Substitutions in a nanobody against a Cytomitobacter YqgE/AlgH family protein

The target is a YqgE/AlgH family protein from Cytomitobacter, and the sequence used may be one domain of it. Its site combines strand residues, a stretch of helix bearing both acidic and basic side chains, and neighbouring loops. The binder is a 125-residue nanobody. Both chains are numbered sequentially, without an antibody numbering scheme.

Target sequence: MIWYSSSVYSFPNFKNHKSQKGSFLAASPFITNKTLQNAVIVILECNESIVSAVKINQTKLKQEEYCSYPMYDGGLSDHKKILLLHSGDKKLANTNQLTEDIFVTDMDETTQFYPKKYYAVPGCMSWMYEDFMKEVKNSEWIPVMGSSKLVFDTPIIKRWHEAYRSCGIRPELIQREYAIN

Starting nanobody: QVQLVESGGGSVQAGGSLRLSCAASGNIDRLKTMGWFRQGPGKEREGVASIIRRYGVTYYTDSVKGRFTISQDNAKNTIYLQMNSLKPEDTAMYFCAGMSVSLIFVTDVDAFDYWGRGTQVTVSS

Predicted structure:
Amino acid sequence: MIWYSSSVYSFPNFKNHKSQKGSFLAASPFITNKTLQNAVIVILECNESIVSAVKINQTKLKQEEYCSYPMYDGGLSDHKKILLLHSGDKKLANTNQLTEDIFVTDMDETTQFYPKKYYAVPGCMSWMYEDFMKEVKNSEWIPVMGSSKLVFDTPIIKRWHEAYRSCGIRPELIQREYAIN
Amino acid sequence: QVQLVESGGGSVQAGGSLRLSCAASGNIDRLKTMGWFRQGPGKEREGVASIIRRYGVTYYTDSVKGRFTISQDNAKNTIYLQMNSLKPEDTAMYFCAGMSVSLIFVTDVDAFDYWGRGTQVTVSS
């Protein structure tokens, strides 16, 4: 038996969407890739060639010996690069601002740096710019509103739903019409 | 449904070369990134190389960089792994894999949705 109904929500038109550093996006409920299901990402870099982002809702279970920070897997590549996501009460010379209240700092083994809120993020996700923009246009990634609360205070398992709720969407109410294949 | 079929494995002396092929069939629009993985005796499966099919952008793990080359023929829906200067440490079952997202620089096993059955490569000293 095949169930379908028309969606009571429509996603916003993203034809002219321009992602930038600090933009938050959530995986569409219809993404089936096992690693990207329910992912929430924040853009680290967006230029004409490459978009880079980190996931904020995946727990890494293994602790690296040389890093005492809580570690959360940021993505599927470049795990040698470790970023600290953190609050702005403390900063270093190499700290970059993502949003008004969310910051990122490149870490090495000699850094002792403990802002009020923080965690380490090894790895990242990268796309060719045009592919990322096509994914956004195809509603595979949905722009959402991020916040310090989402990144630091919201339980990881809840972040995907809370990201959608930030833009007034209840993703559990979204259904797809199934065509006869 | 995506089907991936590897070929080209075999035995070779150290210092030799082999070329692996992976032919894709079925819903190939789902194969936006493809790659090669390997699993040696008693070891976990590890990434070797990957390629973004649309742009031909490639990525290699450090242990094979400069010796192995991933390439593609999109008209035949096939990727290749040219393996040169082979070492006994390269002995493994080699797997073709694909994923439905366009991520670059990926050799993480967990990123890939579709897998072939593998082809054996044995390098004798």
């Amino acid at each position: 038996m095949i169930w379908y109904s028309s969606s009571v929500y429509s996603f916003p038109n993203f034809k002219n969407h321009k992602s930038q550093k600090g933009s938050f996006l959530a995986a569409s409920p219809f993404i089936t890739n096992k690693t990207l299901q329910n992912a929430v990402i924040v853009i680290l870099e967006c230029n004409e060639s490459i978009v880079s982002a980190v996931k904020i809702n995946q727990t890494k279970l293994k602790q690296e010996e040389y890093c005492s920070y809580p570690m959360y897997d940021g993505g599927l590549s470049d795990h040698k690069k470790i970023l600290l996501l953190h609050s702005g009460d403390k900063k270093l010379a190499n700290t970059n601002q993502l949003t008004e209240d969310i910051f990122v700092t490149d870490m090495d083994e000699t850094t002792q740096f403990y802002p009020k809120k923080y965690y380490a993020v090894p790895g990242c996700m990268s796309w060719m710019y045009e592919d990322f923009m096509k994914e956004v246009k195809n509603s595979e990634w949905i722009p959402v509103m991020g916040s310090s609360k989402l990144v630091f205070d919201t339980p990881i398992i809840k972040r995907w739903h809370e990201a959608y709720r930030s833009c007034g969407i209840r993703p559990e109410l979204i259904q797809r019409e199934y065509a006869i294949n | 449904q995506v089907q991936l079929v590897e070929s080209g494995g075999g035995s070779v002396q150290a210092g030799g070369s082999l070329r692996l092929s992976c032919a894709a069939s079925g819903n190939i629009d789902r194969l936006k990134t493809m790659g090669w993985f390997r699993q040696g005796p008693g070891k976990e499966r590890e990434g070797v190389a990957s390629i973004i099919r649309r742009y031909g952008v490639t990525y290699y793990t450090d242990s094979v960089k400069g010796r192995f080359t991933i390439s593609q023929d999109n008209a035949k829906n096939t990727i290749y792994l040219q393996m040169n200067s082979l070492k006994p440490e390269d002995t493994a079952m080699y797997f073709c894999a694909g994923m439905s997202v366009s991520l670059i620089f990926v050799t993480d096993v967990d990123a890939f949705d579709y897998w072939g059955r593998g082809t054996q490569v044995t390098v004798s000293s």

All structures and outcomes here are computational predictions, not measurements.

At the start, the binder's CDR3 lies along the target's strand from Met125 to Met128 and reaches loop residues Asn33, Leu36 and Leu76. CDR2 faces the helix, where the binder's Arg54 forms salt bridges with the target's Glu130 and Asp131. Each variant is built on, and compared with, the working design, meaning the best so far.

For Phe112Leu, in CDR3, the predicted verdict is an equivalent binder. The phenylalanine only grazes the target's Lys134, and leucine makes no lasting contact, so the ring appears to offer the interface little. The working design keeps Phe112.

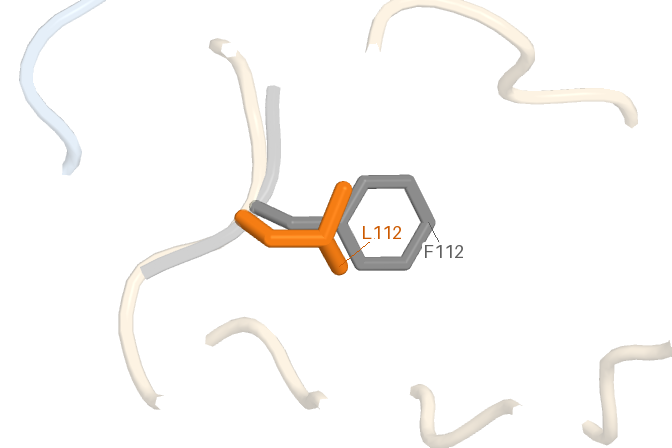
Phe112Leu, with no target residue near enough to draw; close-ups show the old side chain in gray, the new in orange and target residues in blue. Dashes in these pictures mark polar contacts in a single prediction; the text goes by what most predictions agree on, which may be fewer bonds.

Phe105Tyr modifies CDR3, and predicted affinity rises. Phenylalanine brushes the target's Ser77 and Ser126, whereas tyrosine packs against Ser126. The binder's Val57 and Leu103 also gain packing on the target's Met128 and Leu76, although its Tyr55 loses a hydrogen bond to Asp131. A more polar ring plausibly suits these serine neighbours. Tyr105 joins the working design.

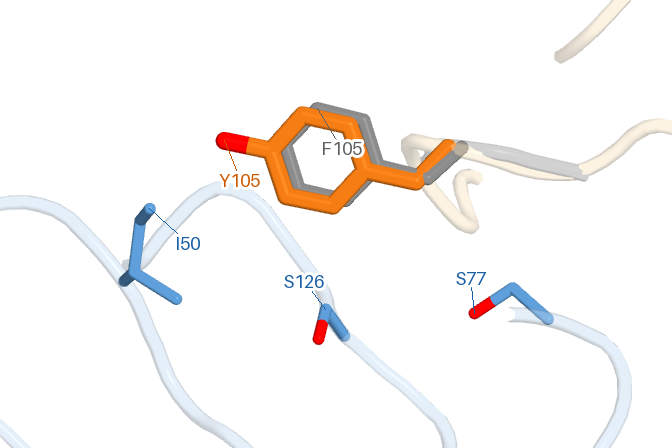
Phe105Tyr beside the target's Ile50, Ser77 and Ser126.

With Leu103Asn, the binder is expected to bind less avidly. Leucine packs on the target's Leu76, Met125 and Trp127. Asparagine keeps Leu76, and both packs on Ser126 and hydrogen-bonds to its backbone, but gives up the methionine and tryptophan. The new bond seems poor payment for that hydrophobic contact, and Leu103 stays.

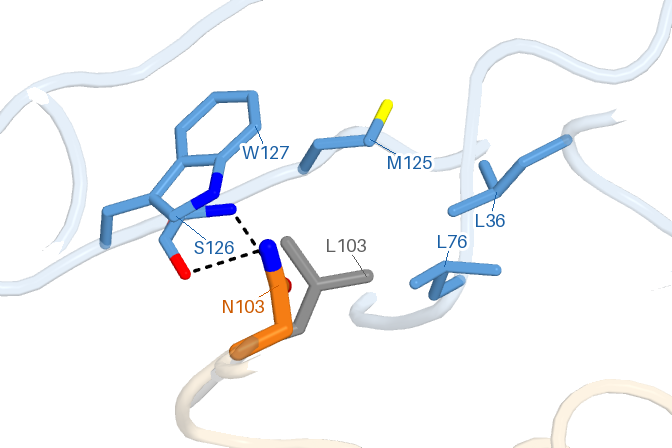
Leu103Asn among the target's Leu36, Leu76, Met125, Ser126 and Trp127.

Introducing Ser102Val sharply lowers predicted binding. This CDR3 serine sits against the target's Asp131, with its backbone hydrogen-bonded to Glu135. The valine variant cannot be placed reliably on the target, perhaps because a branched, nonpolar group fits badly against the acidic helix. Serine is retained.

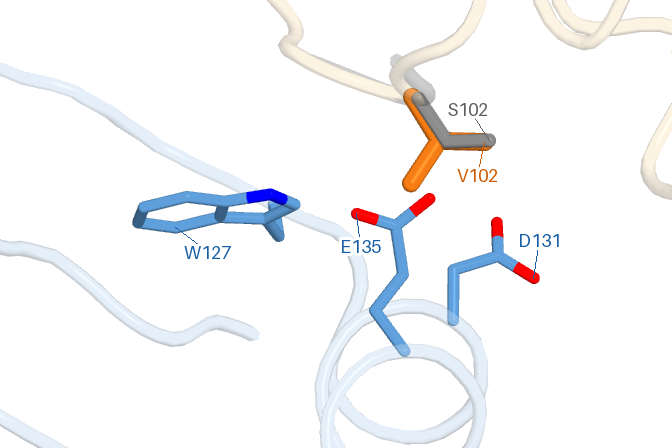
Ser102Val near the target's Trp127, Asp131 and Glu135.

Modelled binding, given Ser100Arg/Asp108Trp, drops steeply. Both original CDR3 residues are peripheral, Ser100 just reaching the target's Asn33 and Asp108 just reaching Leu76 and His79. No dependable complex emerges with the two larger side chains. Crowding is possible, but neither substitution can be singled out, and both are discarded.

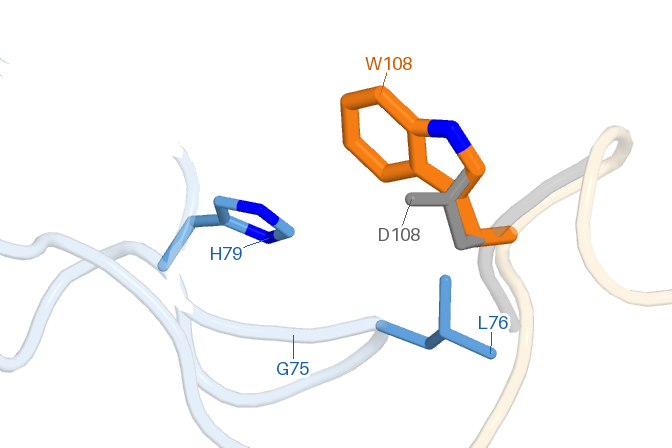
The Asp108Trp substitution near the target's Gly75, Leu76 and His79.

When it comes to Asp108Gly/Ala111Leu, predicted binding gets better. Glycine gives up the aspartate's marginal contacts. Leu111 keeps alanine's backbone hydrogen bond to the target's Asn33 and its packing on Leu76, and adds Thr35. The binder's Ser102 gains another hydrogen bond to Glu135, while the packing that arrived with Phe105Tyr is lost. Fuller coverage of the target's loops may help, as may removing a charge or loosening CDR3, but the two effects cannot be separated. Both substitutions enter the working design.

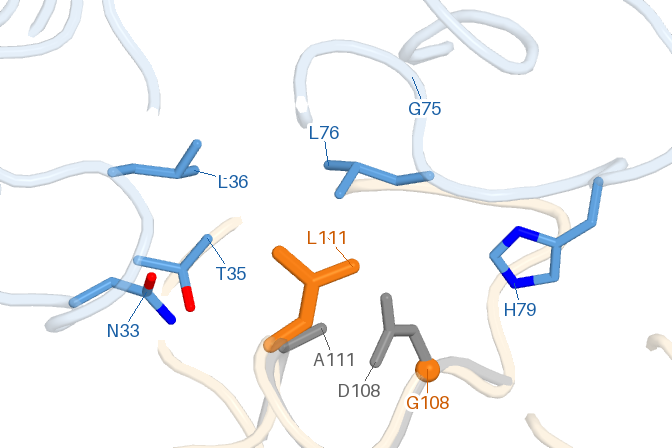
Asp108Gly/Ala111Leu with the target's Asn33, Thr35, Leu36, Gly75, Leu76 and His79.

For Ser102Arg/Tyr105Phe, the computed verdict is a greatly impaired binder. The pair replaces the serine that bonds to the target's Glu135 and reverts a tyrosine that now only skims Ser77. The variant has no trustworthy binding geometry from which to apportion the loss, and the working design is unchanged.

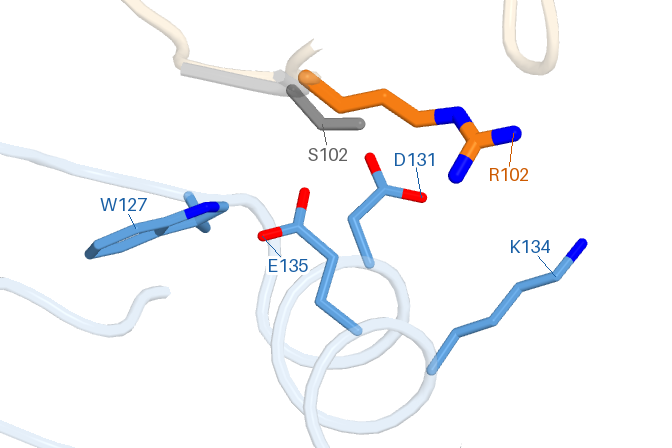
The Ser102Arg substitution with the target's Trp127, Asp131, Lys134 and Glu135.

Ile104Tyr alters CDR3, and predicted affinity falls a long way. Isoleucine pairs backbone to backbone with the target's Ser126 and packs along Ser126, Trp127 and Met128. With tyrosine, the placement of the binder becomes uncertain. A long, rigid ring may not fit where the backbones must approach so closely. Ile104 remains.

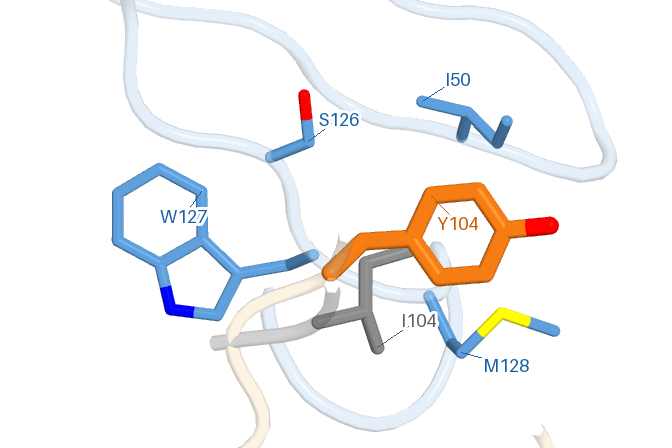
Ile104Tyr against the target's Ile50, Ser126, Trp127 and Met128.

With Leu111Ile, the binder is predicted to hold the target less tightly. Isoleucine preserves the backbone hydrogen bond to the target's Asn33 and the packing on Thr35 and Leu76, and even adds Leu36. The contacts do not explain the decline. Leucine is kept.

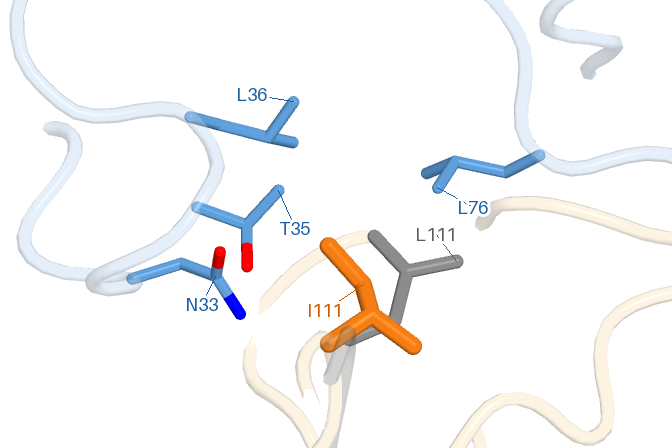
Leu111Ile with the target's Asn33, Thr35, Leu36 and Leu76.

Introducing Ser102Arg alone lowers modelled binding. Arginine still packs on the target's Asp131, but forms no salt bridge and loses both hydrogen bonds to Glu135. The binder shifts, picking up contacts elsewhere, including Ile104 on the target's Ile50. Size appears to outweigh complementary charge here. The loss is milder than with Tyr105Phe included, suggesting that Tyr105 still contributes. Ser102 stays.

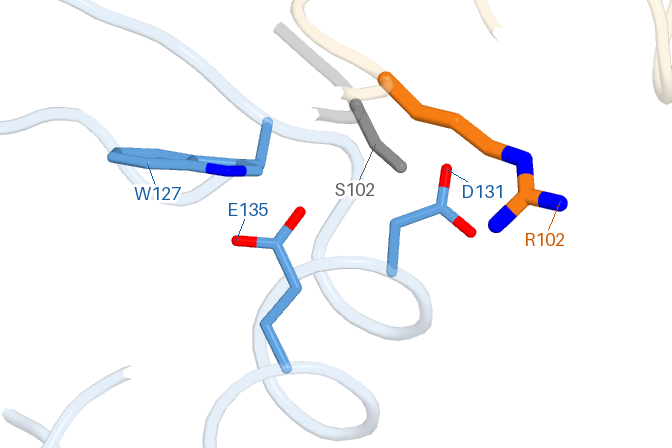
Ser102Arg with the target's Trp127, Asp131 and Glu135.

Predicted binding, given Ser102Glu/Leu103Ile, drops heavily. Serine's bonds to the target's Glu135 and leucine's packing on Met125 and Trp127 are both at stake, and no convincing complex is found. Glutamate could be repelled by Asp131 and Glu135, and isoleucine branches closer to the backbone than leucine, but either or both may be responsible. Neither is adopted.

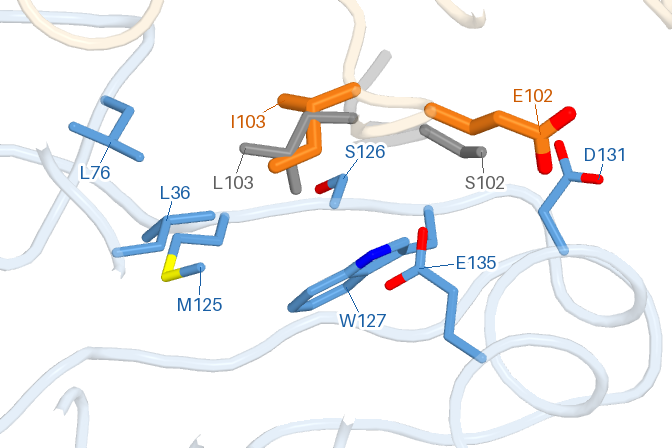
Ser102Glu/Leu103Ile laid onto the earlier design's pose, with the target's Leu36, Leu76, Met125 to Trp127, Asp131 and Glu135.

As for Leu103Asp/Tyr105Asn, computed binding gets much worse. A charge replaces the leucine on the target's Met125 and Trp127, and a small amide replaces the ring near Ser77. The binder finds no well-defined position. Burying a carboxylate on a hydrophobic patch would be costly, though its share of the loss is unknown. The pair is dropped.

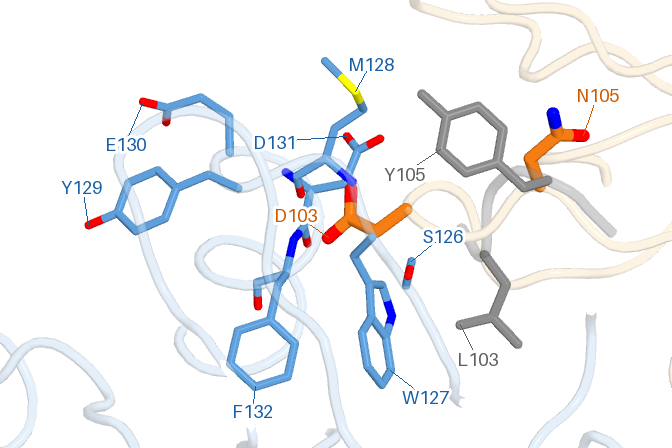
Leu103Asp/Tyr105Asn laid onto the earlier design's pose, with the target's Ser126 to Phe132.

For Ile104Trp, the predicted verdict is a far weaker binder. Isoleucine's backbone pairing with the target's Ser126 and its packing along the strand give way to an unreliable model. Together with the tyrosine result, this suggests that hydrophobic bulk cannot stand in for a compact shape. Ile104 is again retained.

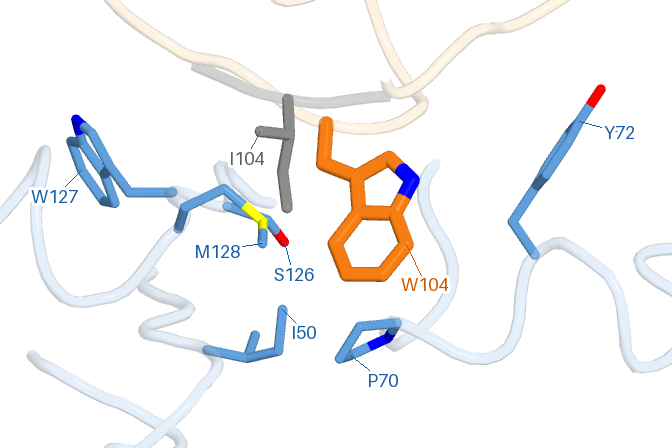
Ile104Trp with the target's Ile50, Pro70, Tyr72 and Ser126 to Met128.

Through Ile52Asn, in CDR2, predicted affinity rises substantially. Isoleucine makes only glancing contact with the target's Asp131, whereas asparagine hydrogen-bonds to it, and the binder's Val57 regains its packing on Met128. The likely benefit is that a carboxylate at the interface gets a hydrogen-bond donor in place of a nonpolar neighbour. Asn52 becomes part of the working design.

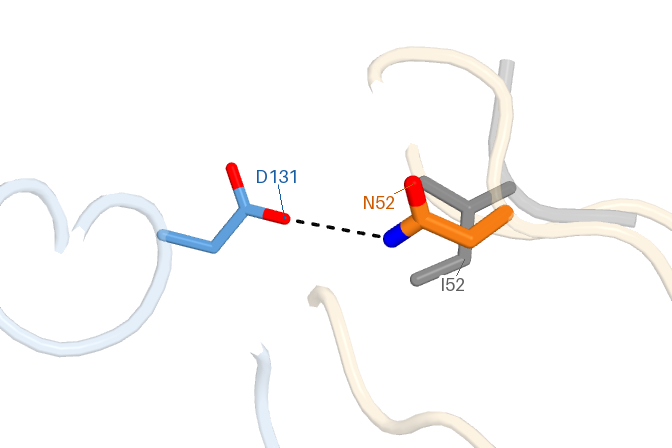
Ile52Asn beside the target's Asp131.

With Leu103Ala, the binder is expected to bind far less avidly. Leucine's packing on the target's Met125 and Trp127 shrinks to faint contact with Ser126 and Trp127. The binder's Ser102 trades a hydrogen bond to Glu135 for one to Asp131, and its Val57 and Leu111 lose Met128 and Leu76. As with asparagine, uncovering the hydrophobic patch is the probable cost. Leu103 is kept.

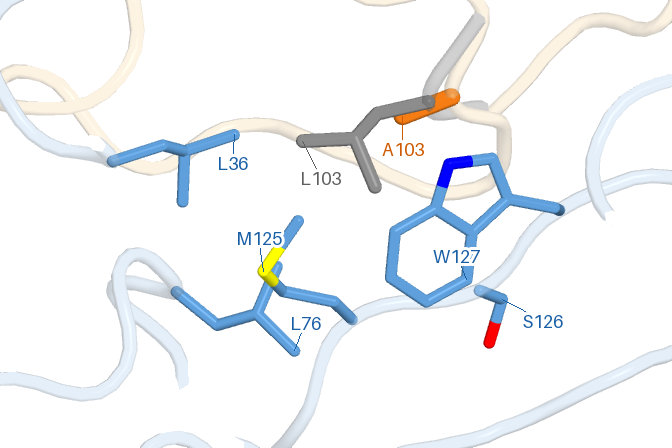
Leu103Ala among the target's Leu36, Leu76, Met125, Ser126 and Trp127.

Introducing Tyr55Trp leaves predicted binding about level. This CDR2 tyrosine packs on the target's Met128 and Asp131, while tryptophan packs on Met128 and Glu130 and hydrogen-bonds to Asp131. Either ring seems able to cover the methionine, and the added bond brings no clear gain. Tyr55 stays.

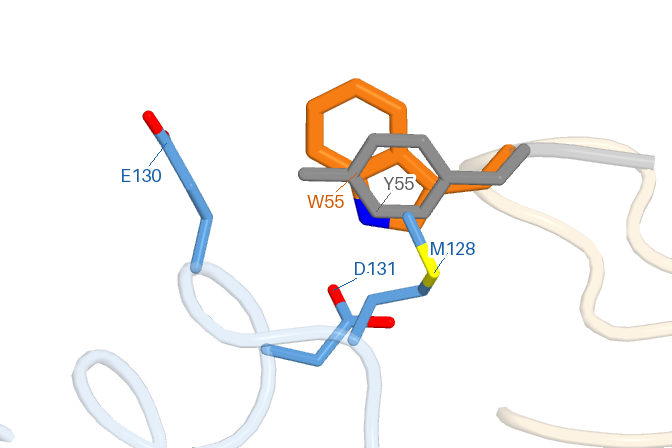
Tyr55Trp with the target's Met128, Glu130 and Asp131.

The best design overall carries Ile52Asn/Phe105Tyr/Asp108Gly/Ala111Leu. It is predicted to bind far better than the starting nanobody, and its interface is modelled with confidence.

Final nanobody: QVQLVESGGGSVQAGGSLRLSCAASGNIDRLKTMGWFRQGPGKEREGVASINRRYGVTYYTDSVKGRFTISQDNAKNTIYLQMNSLKPEDTAMYFCAGMSVSLIYVTGVDLFDYWGRGTQVTVSS

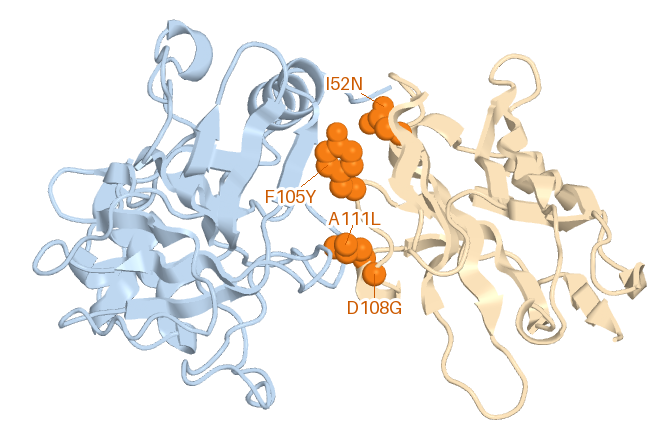
The whole final complex, with the target pale blue, the binder pale orange and side chains that differ from the start as orange spheres.

Along the target's strand, the predictions favor aliphatic side chains of moderate size: the binder's Leu103 over Met125 and Trp127, and its Ile104 with backbone paired to Ser126. At the acidic helix they favor small, neutral hydrogen-bonding residues, Asn52 for the target's Asp131 and Ser102 for Glu135. The binder's Arg54 also keeps a salt bridge to Asp131, though it is never varied. Toward the target's loops, Leu111 is preferred to isoleucine and is supported in combination with Gly108. Tyrosine is favored over phenylalanine at binder position 105, while position 55 accepts tyrosine or tryptophan and position 112 phenylalanine or leucine. The substitutions the predictions advise against are smaller or polar residues at 103, large aromatics at 104, and branched or long side chains at 102, even when their charge complements the target.